# Fitting a nanobody to a NodB homology protein

The target is a NodB homology domain-containing protein from Rubrivirga. The site considered here is a largely nonpolar surface of helices and loops.

Target sequence: MDTPVVRRGRWHLAAHFPPAPLPFQRFRDSLLPRALGPLVPGAIVRGPTHVEGRPCLYVTVDDGPDAEGSPRWLDVLARHDARAVFFLSAGRAKDHPDLVRQFAEAGHRVGSHGDDHVSGWRSPRAVRASFERAERVLESLVRAPVRDVRPPYGRVTPGLVRWAREGRRRIVLWDLMPGDFLPSRSPSALADEIVRLVRPGSILALHDGPPARRAVAALDLALPRLAAAGWTVPLLPAP

Starting nanobody: QVQLQESGGGLVQAGGSLRLSCAASGNFDSAFIMGWYRQAPGKEREFVAAINSDGRTAYADSVKGRFTISRDNAKNTVYLQMNSLKPEDTAVYYCASIFAGYWGQGTQVTVSS

Predicted complex (target, then binder):
């Protein structure tokens, strides 16, 4: 007699993005206009453009931790001396506390992606409560404040903005999100797009979980090309 | 899933006006930042205007003062009022939920001289 319930710790692809390419996705703009930043008070869509004269790319990764994908992310970033912010779901983080600690020990920062991805479709009050619960879980695992938050689907509400401001949290969006979640996108095509579209200060959003193999492979191809062009890939400065 | 459907395009003389509509259905959220992009033949798609849940707006320089974006949250609809139209405004106009990544199919606007 059980009613359908959201399963704890389960990642649901359908709650993330549409599956396999549809006509609408052919018009998706991977690079977002910077004019959008002022429309999301309390949020950033880019970071500082340069460090010591070198243009910066800020890598961020959503939807982790994942038993298969997260180790690949840790490896590719270590090989390229790159740092990232990982926006973790608290439900998945509870299932993989060792991976959460590994992100922090490797010098990456843990941000919050809420309690689970499905809660982004609930009422504003439920979304706020989801982020409050997630924060407690994630802070207990990393033993440090978690001040970066990224709502699923970029769902920035006035309530979320007030909540973030009250606790000096920062909402982190992006200006560059290639379609690493689309199975038809090859790593080389994704890498070419990243290199072509990146601007100084870009926040690149990629994904852990099922997309991780392609996303990691794409970043593995893109980072040497960016390094040869004088770019650096530092950790997004803390709020 | 969210569906976005544009309407209101058509043929208009230079100097004229059109009002585009974008009706949202499905799991649409009024907190989404909504916007308009356009793509002229042989050109890359370009940003036109955006509006957030509070009614704050942003515009491309090429349309400031001539175009106005607005929303009616009770109807889940976003509008683009286009005044003082020029032939270079000729394009397919797309409605978008910008960060959520939903796009409409587009509506043609043709401005004759």
């Amino acid at each position: 007699m059980d009613t359908p319930v959201v399963r704890r710790g389960r990642w649901h692809l359908a709650a993330h993005f549409p599956p396999a390419p549809l006509p609408f996705q052919r018009f998706r703009d991977s690079l977002l206009p910077r004019a959008l930043g002022p429309l999301v008070p309390g949020a950033i869509v880019r970071g500082p453009t340069h460090v010591e004269g070198r243009p910066c790319l800020y890598v961020t990764v959503d939807d982790g931790p994942d038993a298969e994908g997260s180790p690949r992310w840790l490896d590719v970033l270590a090989r390229h001396d790159a740092r990232a912010v990982f926006f973790l779901s608290a439900g998945r983080a509870k299932d993989h506390p060792d991976l959460v600690r590994q992100f922090a020990e490797a010098g990456h920062r843990v941000g919050s992606h809420g309690d689970d991805h499905v809660s982004g479709w609930r009422s504003p009050r439920a979304v706020r409560a989801s982020f409050e619960r997630a924060e407690r879980v994630l802070e207990s695992l990393v033993r440090a404040p978690v001040r970066d938050v990224r709502p699923p689907y970029g769902r920035v509400t006035p309530g979320l903005v007030r909540w973030a401001r009250e606790g000096r949290r920062r909402i982190v969006l992006w200006d560059l999100m290639p379609g690493d979640f689309l199975p038809s996108r090859s790593p080389s095509a994704l890498a070419d797009e990243i290199v072509r579209l990146v601007r100084p200060g870009s926040i690149l959003a990629l994904h852990d979980g099922p997309p991780a193999r392609r996303a990691v492979a794409a970043l593995d191809l893109a980072l040497p090309r960016l390094a040869a062009a004088g770019w650096t890939v530092p950790l997004l400065p803390a709020p | 899933q969210v569906q976005l459907q544009e309407s209101g395009g058509g043929l208009v003389q230079a100097g004229g006006s059109l009002r585009l509509s974008c009706a949202a259905s499905g799991n649409f959220d009024s907190a989404f930042i909504m916007g308009w992009y356009r793509q002229a033949p042989g050109k890359e798609r370009e940003f036109v205007a955006a509006i957030n849940s509070d009614g704050r707006t942003a515009y491309a320089d090429s349309v400031k003062g001539r175009f106005t974006i607005s929303r009616d949250n009770a109807k889940n609809t976003v509008y683009l009022q286009m005044n003082s139209l020029k032939p270079e405004d000729t394009a397919v106009y797309y409605c978008a939920s910008i960060f959520a990544g939903y796009w409409g199919q587009g509506t043609q606007v043709t401005v004759s001289s």

Numbering is sequential along each chain and follows no antibody scheme. Initially, the binder's CDR1 loop meets target W121, R155 and T157, CDR2 covers target A35 and L39, and CDR3 reaches a hydrophobic patch around target L36. All structures and changes in binding described here are computed, not measured.

## Mutant 1: F99H

Carrying F99H, the nanobody is predicted to bind far more weakly than the starting design. F99, in CDR3, lies against target L32, L36, V45, G154, L173 and W174, whereas the mutant cannot be placed reliably. Such greasy surroundings probably compensate poorly for stripping water from histidine.

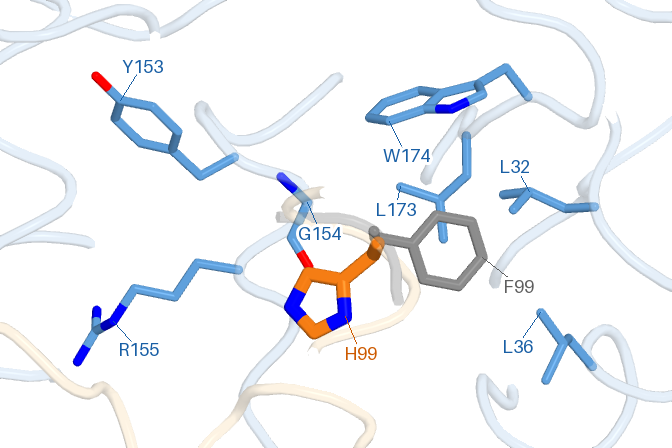
F99H (old side chain gray, new orange) overlaid on the earlier pose, with target L32, L36 and W174 in blue. In every panel, a dashed line is a polar contact in that particular model; the text follows the consensus of the predictions, so the two can differ.

## Mutant 2: F99I

Predicted binding by the F99I mutant resembles that of the starting design. Isoleucine keeps only target L36, G154 and W174, but binder I33 gains target L36 and binder F47 gains target A35. An aromatic ring thus seems dispensable here, although F99 is retained.

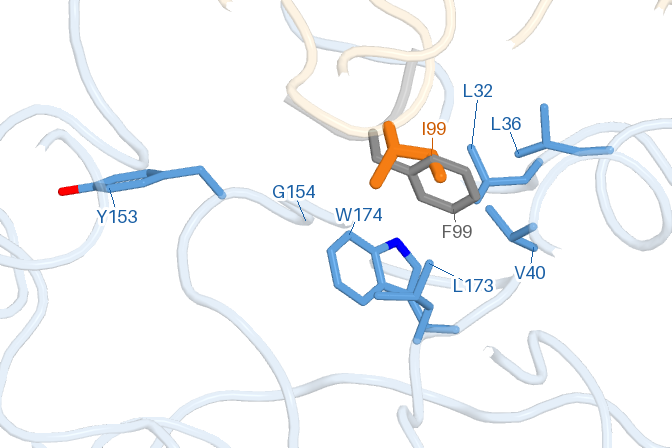
F99I with target L36, G154 and W174.

## Mutant 3: A58R

When A58R is introduced, modelled binding declines. The CDR2 alanine fits against target A35 and L39, and with arginine no dependable arrangement emerges. A long, charged side chain probably suits this nonpolar contact poorly.

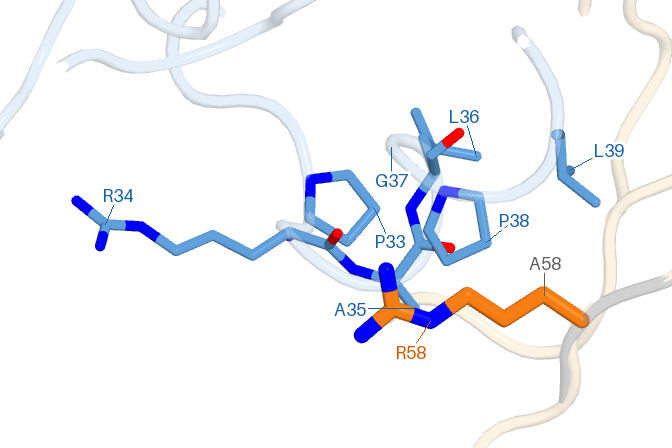
A58R overlaid on the earlier pose, beside target A35 and L39.

## Mutant 4: D54K

Consider D54K. Predicted affinity is neither raised nor lowered. The binder shifts, but neither residue at this CDR2 position steadily touches the target, which may explain why reversing the charge matters little. D54 stays.

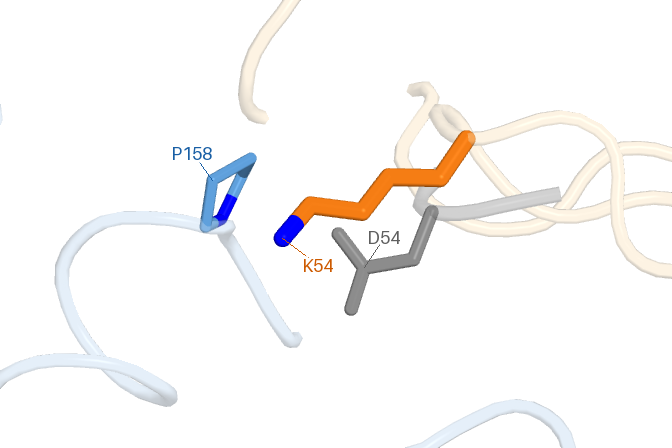
D54K near target P158.

## Mutant 5: A31I

The computed verdict on A31I is essentially unchanged binding. In CDR1, alanine rests on target T157, while the bulkier isoleucine only grazes target V156. As the binder shifts, its N27 gains a hydrogen bond to the target W121 backbone, but its D29 loses a salt bridge to target R155. Gains and losses may cancel, and A31 stays.

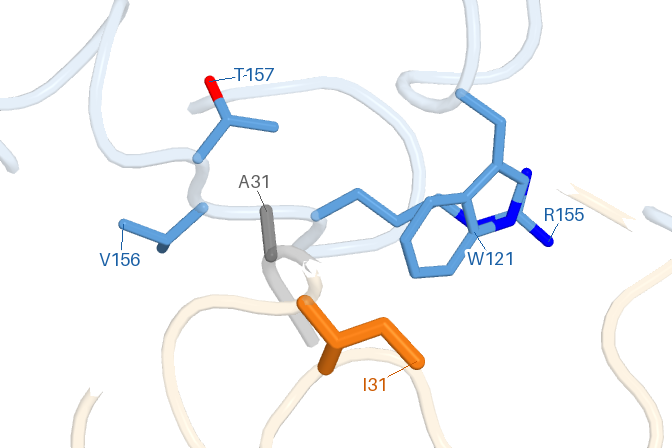
A31I with target V156 and T157.

## Mutant 6: F28K

Carrying F28K, the nanobody is expected to bind more strongly than the starting design. Neither side chain at this CDR1 position holds a steady target contact, so the effect is presumably indirect. The binder repositions, and its F32 leaves target W121 for V156, P158 and V161. This nonpolar seat may outweigh the loss of binder D29's salt bridge and binder A31's contact with target T157. F28K is carried forward.

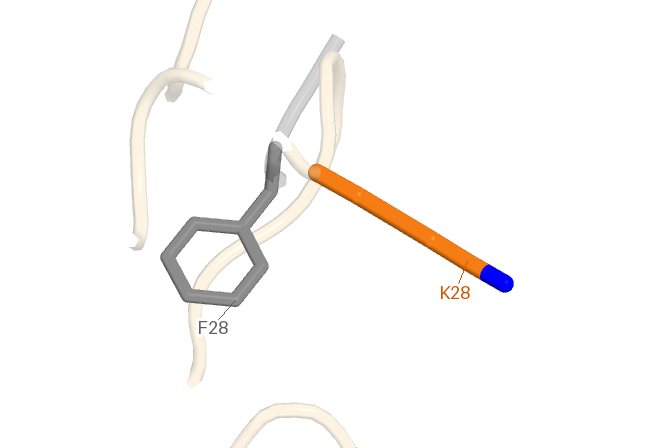
F28K, with the old binder overlaid on the new pose.

## Mutant 7: F32Y

Modelled binding by the F32Y mutant resembles that of the best design so far. Tyrosine keeps phenylalanine's partners and adds target V40, P41 and T157, plus a backbone-to-backbone hydrogen bond with target V156. Binder R45, however, loses a salt bridge to target D29, perhaps offsetting these gains. F32 stays.

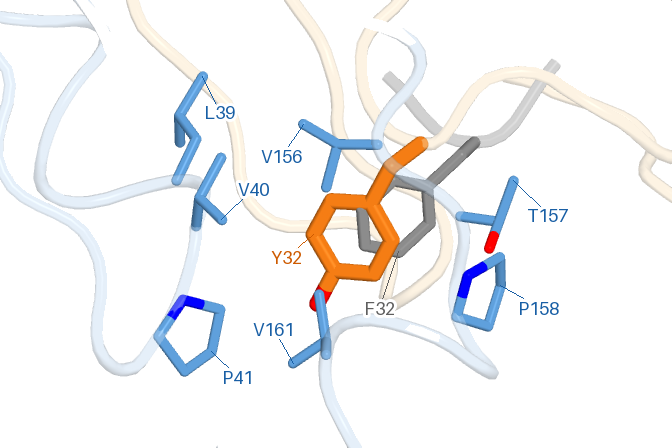
F32Y among target V40, P41, V156 and P158.

## Mutant 8: A100G

When A100G is introduced, predicted binding improves. This CDR3 position gives up a backbone hydrogen bond to target R155 and now only brushes it and target W121. Binder S30 gains target W121, while binder F99 loses target L36. These contacts do not readily explain the gain, though glycine might relieve backbone strain. A100G is kept.

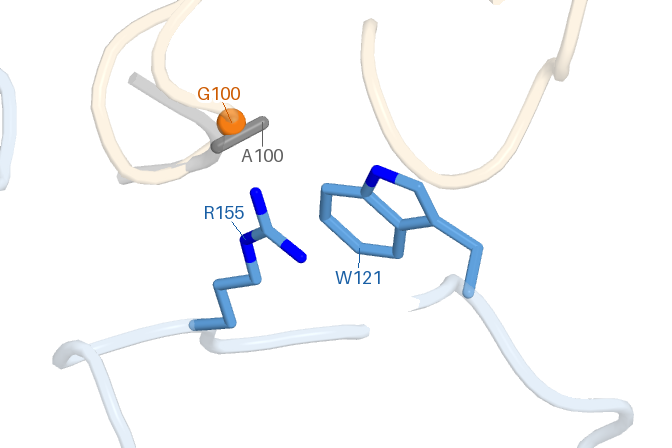
A100G beside target W121 and R155.

## Mutant 9: F32N, G101F, Y102R

Consider F32N, G101F and Y102R together. Predicted affinity falls far below that of the best design so far, and the binder's placement becomes uncertain. Previously, F32 covered target V156, T157, P158 and V161, G101 had no steady partner, and Y102 skimmed target W121. Losing the nonpolar F32 ring could be costly, but so could adding bulk and charge to CDR3.

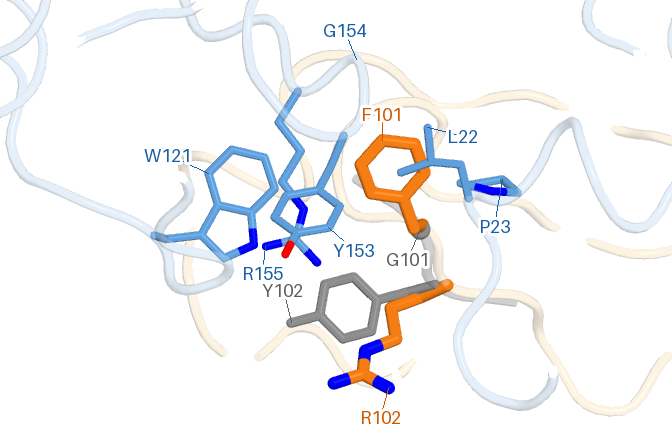
G101F and Y102R overlaid on the earlier pose, near target W121, Y153 and R155.

## Mutant 10: R56K

The computed verdict on R56K is reduced binding. The CDR2 arginine only lightly touches target P38 and L39, whereas lysine hydrogen-bonds to the backbone of the first and leans on the second. With charge conserved and contacts apparently closer, the decline is unexplained.

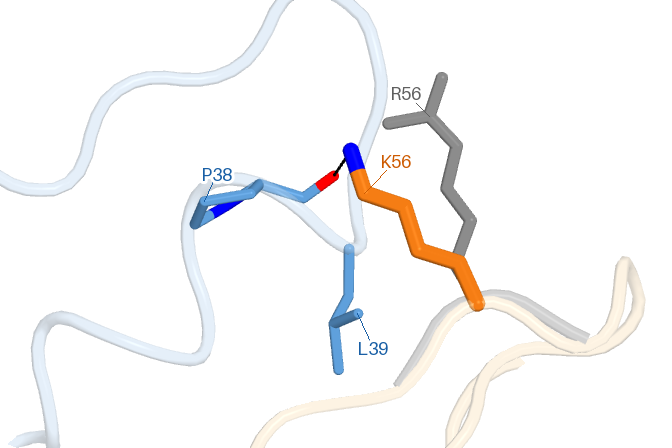
R56K with target P38 and L39.

## Mutant 11: R56Y, A58N, F99M

Carrying R56Y, A58N and F99M, the nanobody is predicted to bind far more weakly than the best design so far. No trustworthy complex emerges. Beforehand, R56 made only glancing contacts, A58 met target A35 and L39, and F99 met target L32 and L173. Polar asparagine may fit position 58 poorly, as arginine seems to, but no single substitution can be blamed.

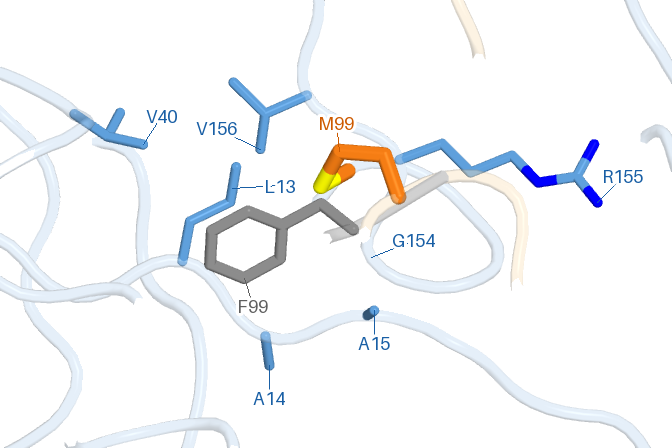
F99M with target V40, G154, R155 and V156.

## Mutant 12: S30L, F32Y, I33V

Predicted binding by the mutant combining S30L, F32Y and I33V trails that of the best design so far. In CDR1, position 30 loses target W121, Y32 again reaches target V40 and P41, and V33 preserves isoleucine's contact with target L39. The binder shifts and its A58 parts from target A35 and L39, a plausible cost. The set is dropped.

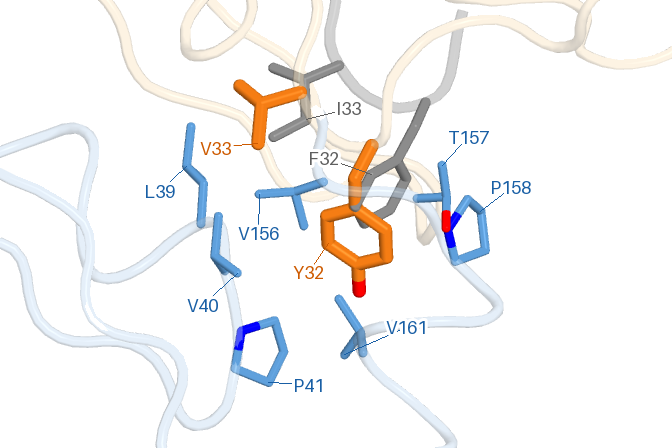
F32Y and I33V with target L39, V40 and V156.

## Mutant 13: D29E, S30L, I33V

When D29E, S30L and I33V are introduced, modelled binding improves. The longer E29 trades target W121 for P124 while keeping T157. L30 spans target W121 and R155, offering more nonpolar surface than serine, and V33 stays on target L39. In CDR3, F99 regains target L36, while Y102 and the G100 backbone hydrogen-bond to target R155.

All three are carried forward. Since mutant 12 shares S30L and I33V, the difference between them lies in gaining E29, keeping F32, or both.

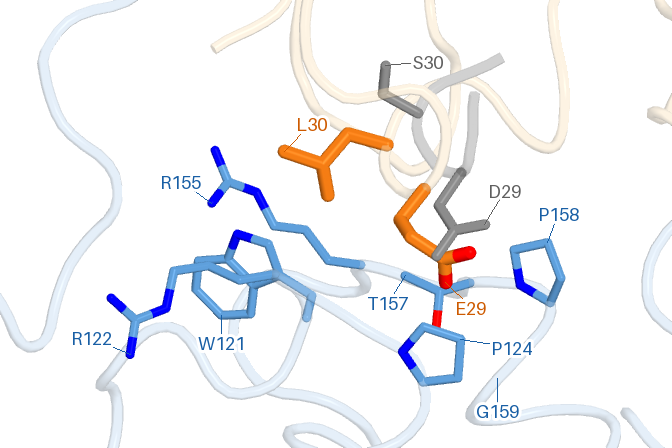
D29E and S30L with target W121, P124, R155 and T157.

## Mutant 14: E29Q, F32Y, Y102F

Consider E29Q, F32Y and Y102F. Relative to the best design so far, predicted affinity is sharply lowered. Q29 loses target T157 and scarcely reaches P124, Y32 makes its wider contacts, and the binder shifts. Lacking a hydroxyl, F102 rests on target W121 instead of hydrogen-bonding to R155. The lost bond and lost charge may both contribute.

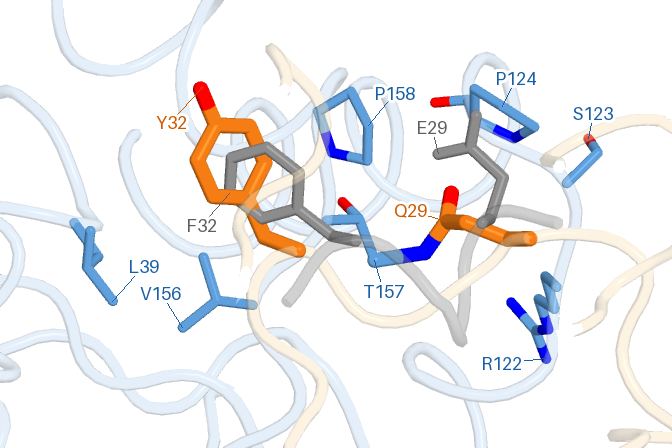
E29Q and F32Y with target P124, V156 and T157.

## Mutant 15: F32Y

The computed verdict on F32Y alone is reduced binding. Tyrosine makes the same contacts as in mutant 7, but now the binder shifts and its Y102 loses the hydrogen bond to target R155. A once neutral substitution may therefore become costly by disturbing an interaction acquired since. The steeper fall in mutant 14 suggests an added penalty there from E29Q, Y102F or both.

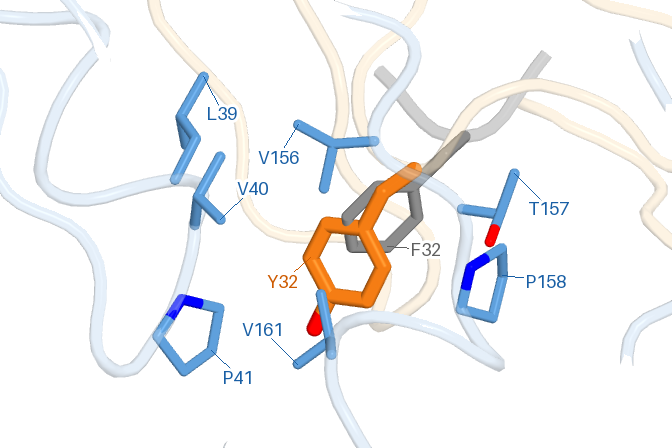
F32Y beside target V40, P41, V156 and V161.

## Mutant 16: R56K

Carrying R56K, the nanobody is expected to bind about as well as the best design so far. Lysine settles against target P38 and L39, which arginine only grazes, and the binder shifts. Set against mutant 10, this suggests that the effect depends on the surrounding sequence. R56 stays.

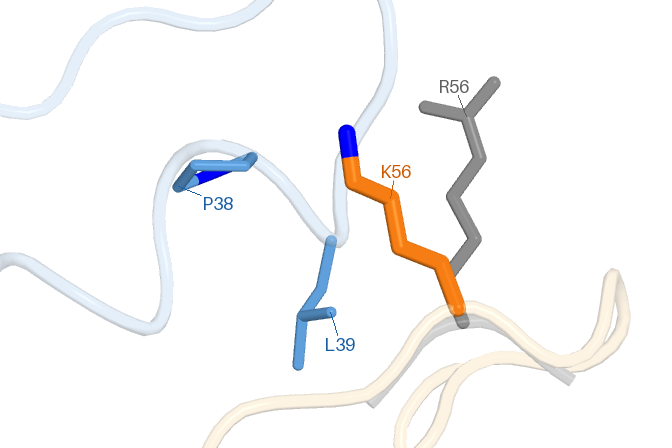
R56K beside target P38 and L39.

## The final design and what the target favors

The best design overall is mutant 13, which carries F28K, D29E, S30L, I33V and A100G. It is predicted to bind far better than the start, with a confidently modelled interface.

Final sequence: QVQLQESGGGLVQAGGSLRLSCAASGNKELAFVMGWYRQAPGKEREFVAAINSDGRTAYADSVKGRFTISRDNAKNTVYLQMNSLKPEDTAVYYCASIFGGYWGQGTQVTVSS

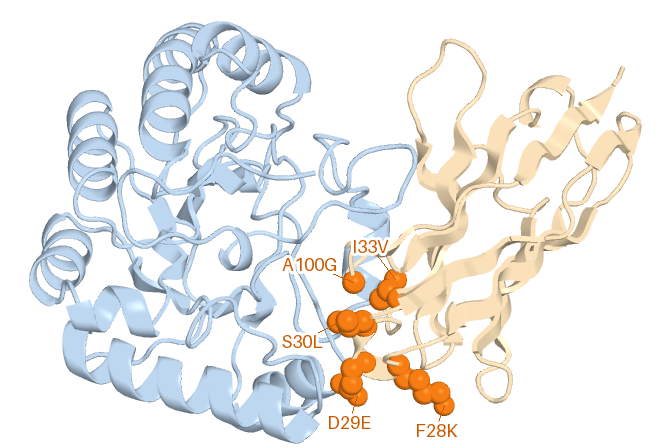
The final complex, with the target pale blue, the binder pale orange and substituted side chains as orange spheres.

The predictions favor a hydrophobic center. Binder F99 meets target L32, L36, V40, V156 and L173, supported by binder F47 and I98 on target L36. Isoleucine is tolerated at position 99 in the starting design. Around target L39, the favored binder has a compact V33, a small A58 and a hydrogen bond from N52 to the target backbone.

In CDR1, the predictions favor phenylalanine at 32 against target V156, P158 and V161, with glutamate at 29 and leucine at 30 as parts of a combination. In CDR3, they favor G100 and Y102, both hydrogen-bonded to target R155. Lysine at binder position 28 appears to help indirectly.

They disfavor histidine at binder position 99, arginine at 58, and changes that break binder Y102's bond to target R155. Extra contacts alone, such as those of binder Y32 or K56, bring no predicted gain.